Researcher: How can a minibinder cover a mostly helical site where aromatic and aliphatic side chains mix with polar groups that are costly to bury unpaired? The target is a DUF924 domain-containing protein from Pseudomonadota.

Target sequence: MTSAIDIPEWNAVLDFWFPERCRPDFDVRSHQEYWVWRMRGGADEEIVARFTETAEAAARDELGHWADDPHGRLALIIALDQFPRSIWRDRPT

Starting binder: SLQRTVVDIIKSDDPEATDLANRLGAAKTKSEMISLLSEIIEKSKTNFVKGVAAFFIPQLKYN

Co-folded model of the target and the binder:
């Protein structure tokens, strides 16, 4: 069960992008391999399924409140810059 | 900016790396930033901080 109590919505973005955030045994070398896999499009289907609405909301300036915390600001940067690369891979506008 | 955001996260989540974070914030070249981020990855005991640094490096290389 995903708890909604006082969990900022941007946590889902960071937990996805940085698995080591919730897993202390997930090391930096595994992160670099994970990043390469994402860069090659490995996570595109999951990003489309889970984060399309988030990316669209970010693009419409609806998530400005995320920037009140540096962690939320990072999540917003990812939603604005990274998720569109997977969602519109052939059209990077 | 991503540079400022990364600096703020490092200072918040790994206070022992504050000196490196401040130097990262003052850096003016991509090469200098990448060197500092690599040092953060080597020295930080906070896995999330290492991961954020590892994310920033390719952003500097590939714009």
């Amino acid at each position: 069960m995903t708890s909604a109590i006082d969990i900022p919505e941007w946590n889902a973005v960071l937990d996805f992008w940085f698995p080591e955030r919730c897993r202390p045994d997930f090391d930096v070398r595994s992160h670099q391999e994970y990043w390469v896999w994402r860069m090659r499009g490995g996570a595109d289907e999951e990003i489309v399924a889970r984060f399309t609405e988030t990316a669209e909301a970010a693009a419409r300036d609806e998530l400005g409140h995320w920037a009140d915390d540096p962690h939320g600001r990072l999540a917003l940067i990812i939603a604005l810059d990274q998720f569109p690369r997977s969602i519109w891979r052939d059209r990077p506008t | 900016s991503l540079q400022r955001t990364v600096v703020d996260i490092i200072k918040s989540d790994d206070p022992e790396a504050t000196d490196l974070a401040n130097r990262l914030g003052a850096a003016k070249t991509k090469s200098e930033m990448i060197s500092l981020l690599s040092e953060i990855i080597e020295k930080s005991k906070t896995n999330f901080v290492k991961g954020v640094a590892a994310f920033f490096i390719p952003q500097l290389k590939y714009n």

Modeller: The structures and outcomes discussed here come from a structural model, so they are plausible predictions that no measurement has verified. The binder meets the site through its first and fourth helices. Each variant is made from, and compared with, the best design so far.

Researcher: What does p.Ile9Val do in the binder's first helix?

Modeller: The prediction is essentially unchanged, so Ile9 stays. Valine is one carbon smaller but still reaches target Pro70, His71 and Leu74.

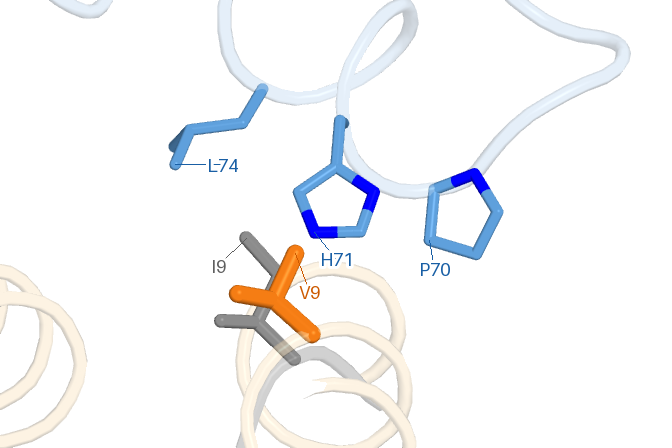
Binder p.Ile9Val beside target Pro70, His71 and Leu74, with the old side chain gray, the new one orange and target residues blue. Here and below, any dashes link polar atoms that lie close in one sampled model; only those that persist from model to model count as bonds in the text.

Researcher: And p.Ser12Thr, further along that helix?

Modeller: It comes out about level and is not kept. Threonine's extra methyl group turns a glancing touch on target His71 into packing, without evident benefit.

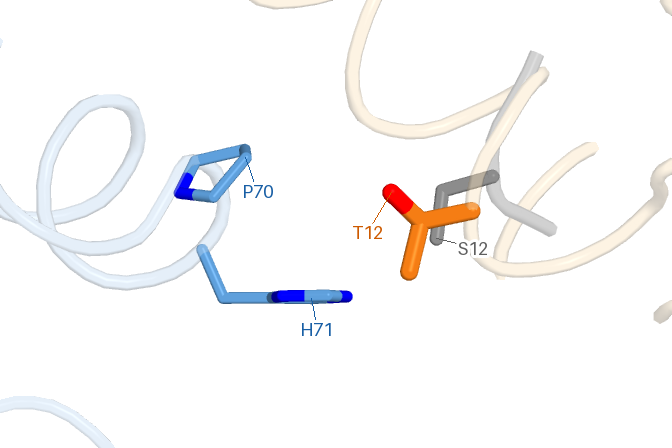
Binder p.Ser12Thr near target Pro70 and His71.

Researcher: What about p.Phe55Ser in the fourth helix?

Modeller: Neither gain nor loss is predicted, and Phe55 remains. Its ring lies against target Trp17, Phe18 and Gln82, whereas serine reaches only Phe18. Binder Gln59 also loses its hydrogen bond to target Gln82. The contacts do not explain why this is tolerated.

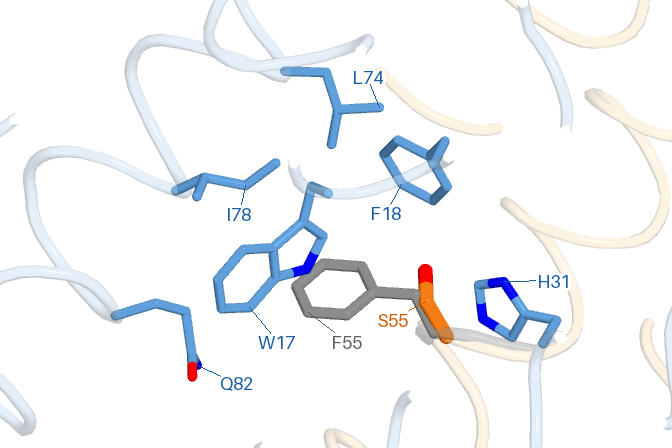
Binder p.Phe55Ser with target Trp17, Phe18 and Gln82.

Researcher: Next door, how does p.Ala54Leu fare?

Modeller: It brings a predicted gain and becomes the best design so far. Alanine only grazes target His31 and Gln32, while leucine rests against Val28 and His31. The added nonpolar coverage apparently outweighs losing binder Ile41's contact with target Val28 and binder Gln59's hydrogen bond to target Gln82.

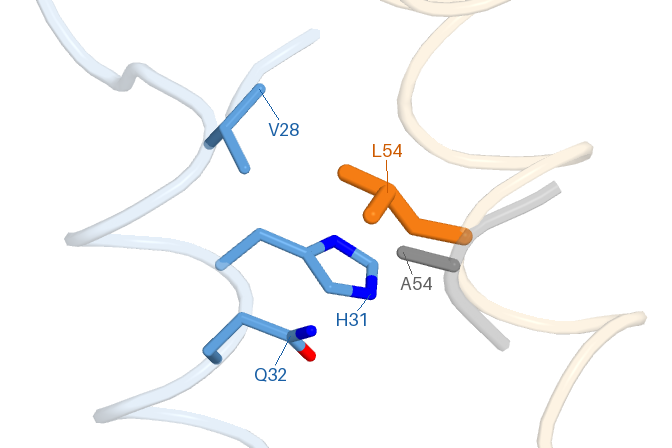
Binder p.Ala54Leu among target Val28, His31 and Gln32.

Researcher: What comes of pairing p.Ile9Thr with p.Asn47Trp, in the first and fourth helices?

Modeller: A large predicted loss, so both are dropped. Threonine gives up isoleucine's packing on target Pro70, His71 and Leu74. Tryptophan trades asparagine's hydrogen bond to the target Pro24 backbone for contacts with Leu14, Phe18, Arg21, Phe26 and His71. The binder shifts, and its Thr5 loses target Arg73 and Leu74. The bulky ring may displace the first helix, but either mutation could be responsible.

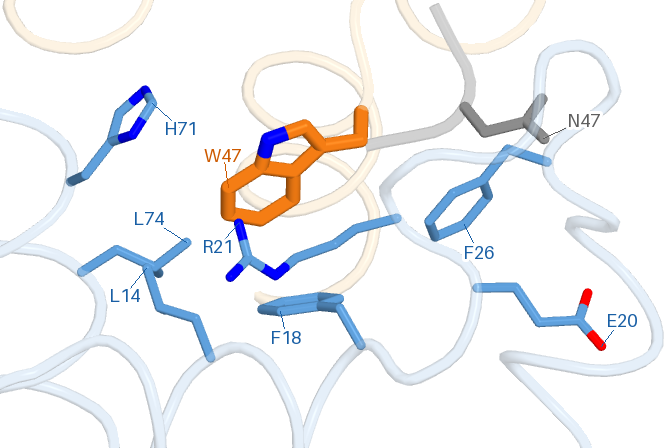
Binder p.Asn47Trp with target Leu14, Phe18, Arg21, Phe26 and His71.

Researcher: And p.Phe48Gln in the fourth helix?

Modeller: That is a predicted loss, and Phe48 stays. The ring sits against target Phe18, Arg21 and His71, while glutamine merely brushes Arg21. A flexible amide probably cannot replace that broad aromatic surface.

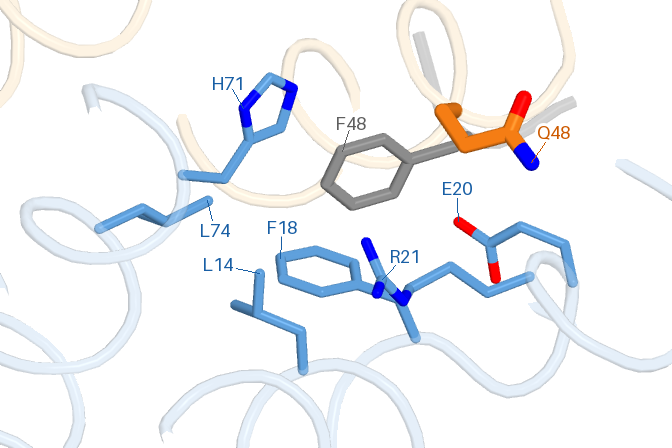
Binder p.Phe48Gln beside target Phe18, Arg21 and His71.

Researcher: What about p.Phe48Ala with p.Phe55His?

Modeller: The predicted loss is large, and neither is retained. Alanine makes no lasting target contact. Histidine still packs against target Trp17 and Phe18 and adds a hydrogen bond to Trp17, but loses Leu74. Removing the ring at binder position 48 is a likely cause, given the glutamine result, though this pair cannot separate the effects.

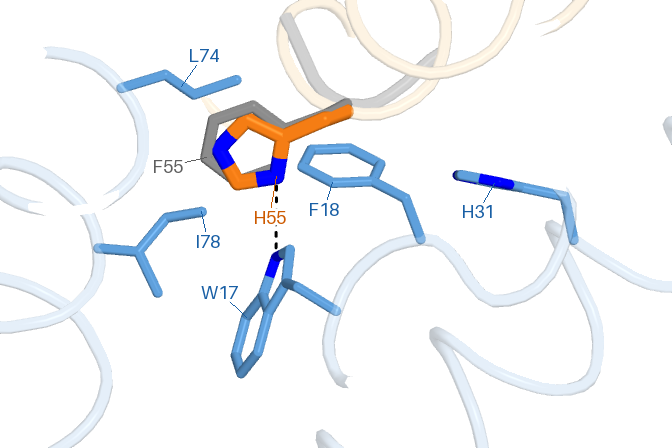
Binder p.Phe55His near target Trp17, Phe18 and Leu74.

Researcher: How does p.Leu54Met compare?

Modeller: It makes no appreciable difference, so Leu54 stays. Methionine covers the same target residues, Val28 and His31, and seems to supply equivalent nonpolar reach.

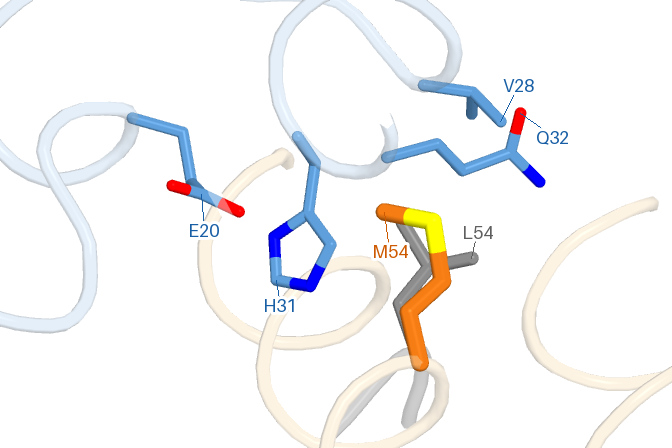
Binder p.Leu54Met with target Val28 and His31.

Researcher: What happens with p.Asp13Pro, in the first helix, plus p.Asn47Leu?

Modeller: Together they give a large predicted loss and are discarded. Proline loses aspartate's hydrogen bond and packing with target His71, and may also strain the helix. Leucine touches target Glu20 and Pro24 but lacks the hydrogen bond to the Pro24 backbone. Either missing polar link could matter.

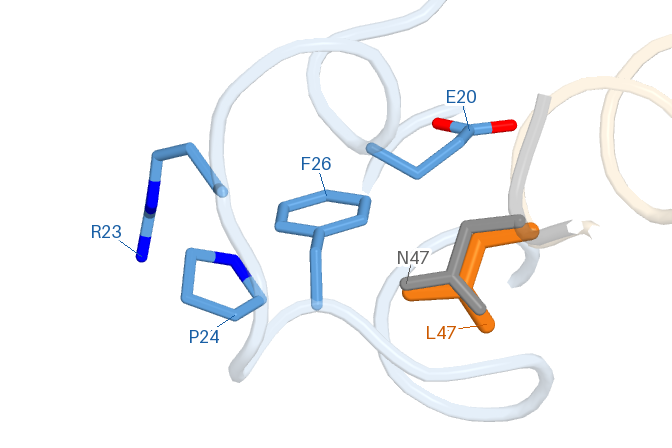
Binder p.Asn47Leu beside target Glu20 and Pro24.

Researcher: And p.Pro58Asn in the fourth helix?

Modeller: A predicted gain makes this the best design so far. Asparagine keeps proline's contact with target Trp35 and adds a hydrogen bond to Gln32, while binder Tyr62 comes against Trp35. The polar partner may be what helps, as may restoring a backbone NH to the helix.

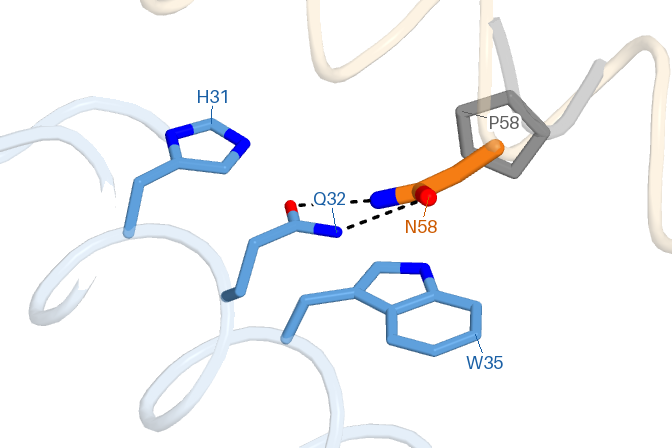
Binder p.Pro58Asn with target His31, Gln32 and Trp35.

Researcher: Near the binder's ends, what do p.Ser1Ala and p.Tyr62Phe do together?

Modeller: They produce a predicted loss and are left behind. Residue 1, in a loop, only skims the target in either form. Phenylalanine lacks tyrosine's hydroxyl and no longer holds against target Trp35, a plausible cause that is not isolated here.

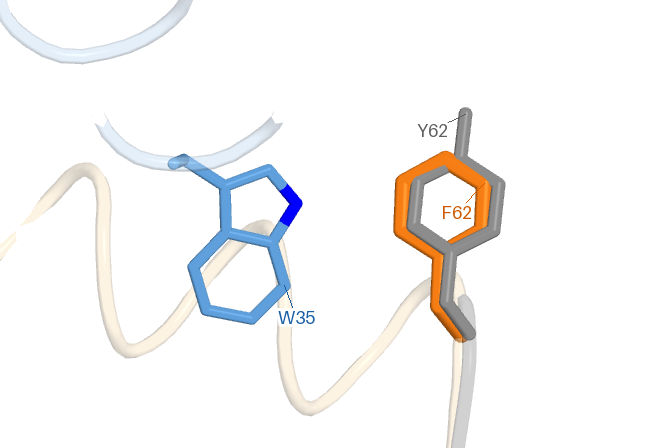
Binder p.Tyr62Phe near target Trp35.

Researcher: What about p.Asn47Ser with p.Asn58His?

Modeller: This pair is a predicted gain, and both enter the best design so far. The smaller serine preserves the packing on target Glu20 and the hydrogen bond to the Pro24 backbone. Histidine keeps the bond to target Gln32 and the packing on Trp35, and adds a hydrogen bond to Trp35, although binder Leu54 loses contact with Gln32. A polar ring seems well suited to these amide and indole neighbours, but the credit belongs to the pair.

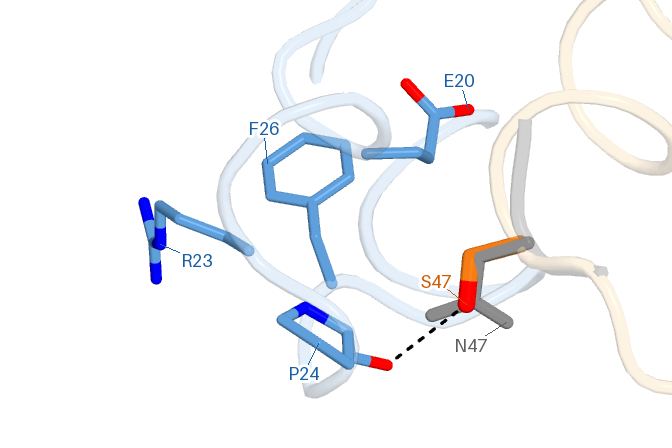
Binder p.Asn47Ser beside target Glu20 and Pro24.

Researcher: How do p.Phe48Leu and p.Phe55Leu fare together?

Modeller: They cause a large predicted loss, so both phenylalanines remain. Binder Leu48 keeps target Phe18 and Arg21 but misses His71. Binder Leu55 keeps only target Phe18, losing Trp17, Leu74 and Gln82. Hydrophobicity alone appears insufficient. Since serine was tolerated at 55 in the starting design, position 48 may be the more sensitive.

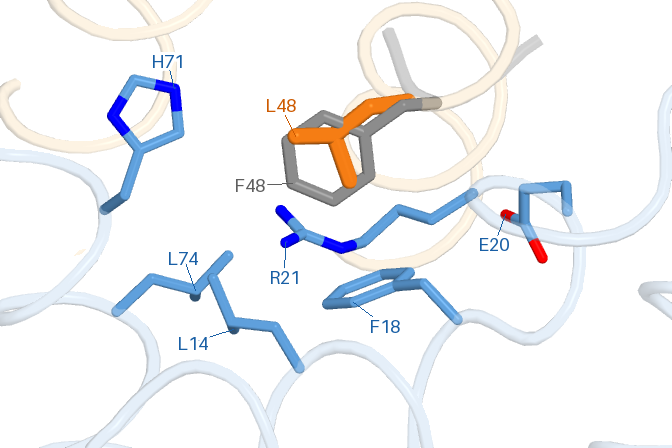
Binder p.Phe48Leu among target Phe18, Arg21 and His71.

Researcher: And p.His58Met?

Modeller: A large loss is predicted, and His58 stays. Methionine still lies against target Trp35, but the hydrogen bonds to Gln32 and Trp35 disappear, and binder Leu54 loses target Val28. This suggests that position 58 needs polar pairing as well as bulk.

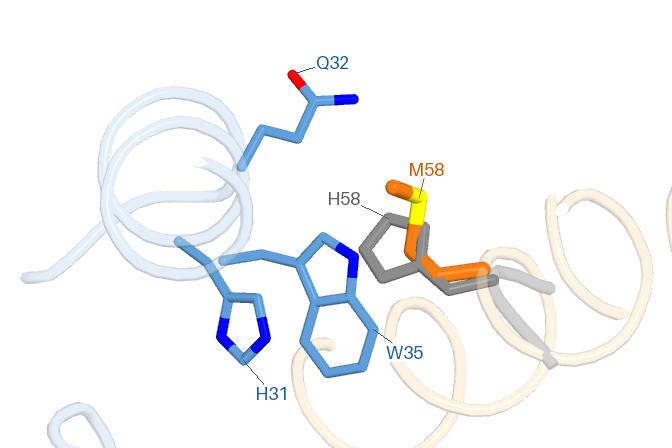
Binder p.His58Met with target Gln32 and Trp35.

Researcher: What does p.Leu54Ile do?

Modeller: It is set aside with a large predicted loss. Both isomers touch target Val28 and His31, so the contacts offer no explanation. Unlike leucine and methionine, isoleucine branches next to the backbone, which may fit this helical position poorly.

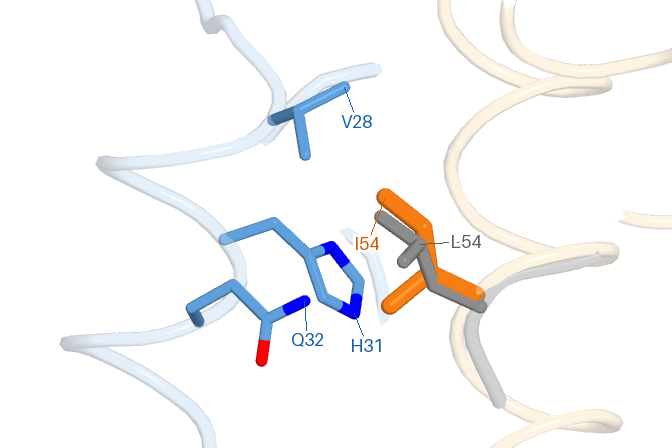
Binder p.Leu54Ile near target Val28, His31 and Gln32.

Researcher: What about p.Ile9Val combined with p.Gly51Ala in the fourth helix?

Modeller: The result is a predicted loss, and neither carries forward. Valine again keeps isoleucine's contacts, while alanine presses on target Phe18, Glu20 and His31, which glycine scarcely reaches. Because p.Ile9Val alone was neutral in the starting design, crowding by the new methyl group is a reasonable inference.

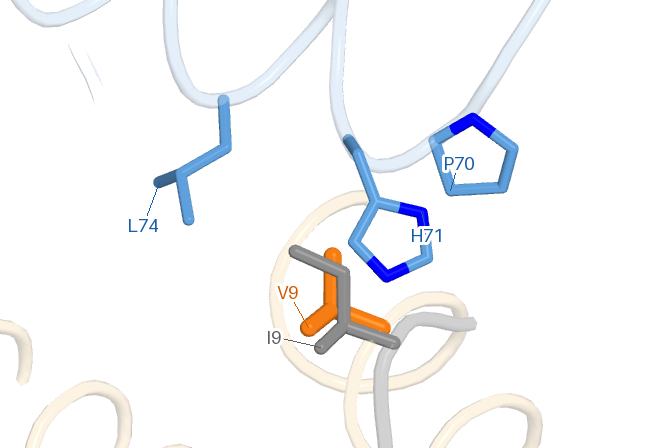
Binder p.Ile9Val with target Pro70, His71 and Leu74.

Researcher: And p.Ser12Thr on the present design?

Modeller: Once more the prediction hardly moves, and Ser12 stays. Fuller contact with target His71 again brings no apparent advantage.

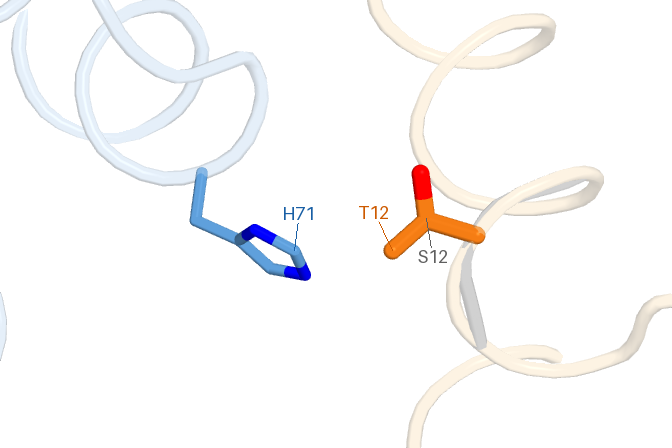
Binder p.Ser12Thr beside target His71.

Researcher: Which design is best overall?

Modeller: The one carrying p.Asn47Ser, p.Ala54Leu and p.Pro58His relative to the start. It shows a large predicted gain over that design, with a confidently modelled interface.

Final binder: SLQRTVVDIIKSDDPEATDLANRLGAAKTKSEMISLLSEIIEKSKTSFVKGVALFFIHQLKYN

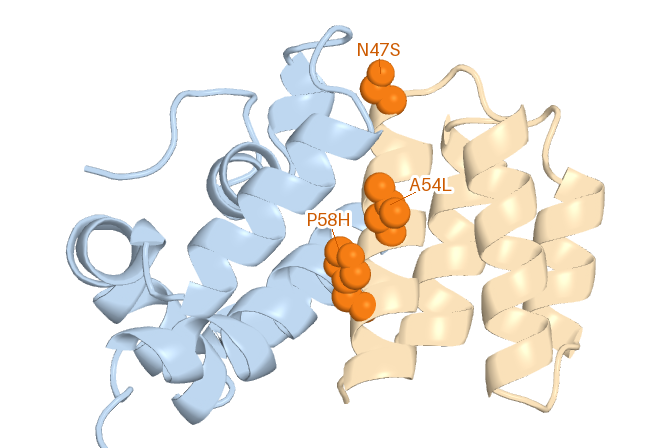
The final complex, with the target pale blue, the binder pale orange and side chains that differ from the start as orange spheres.

Researcher: So what does this target want from a binder?

Modeller: The predictions favor nonpolar packing flanked by hydrogen bonds. On the binder's fourth helix, that means phenylalanine at 48 against target Phe18, Arg21 and His71, and leucine or methionine at 54 over target Val28 and His31. Position 47 suits a small polar side chain, with a hydrogen bond to the target Pro24 backbone, and 58 suits histidine pairing with target Gln32 and Trp35. Binder Val52, Phe55, Gln59 and Tyr62 extend this face, though the need for a ring at 55 is unsettled. On the first helix, Leu2, Thr5, Asp8, Ile9 and Asp13 meet the target stretch from Pro70 to Ile77.

The predictions argue against replacing binder Phe48, or placing isoleucine at 54 or methionine at 58. Less certainly, because these changes appear only in pairs, they disfavor threonine at 9, proline at 13, bulky nonpolar residues at 47, alanine at 51 and phenylalanine at 62.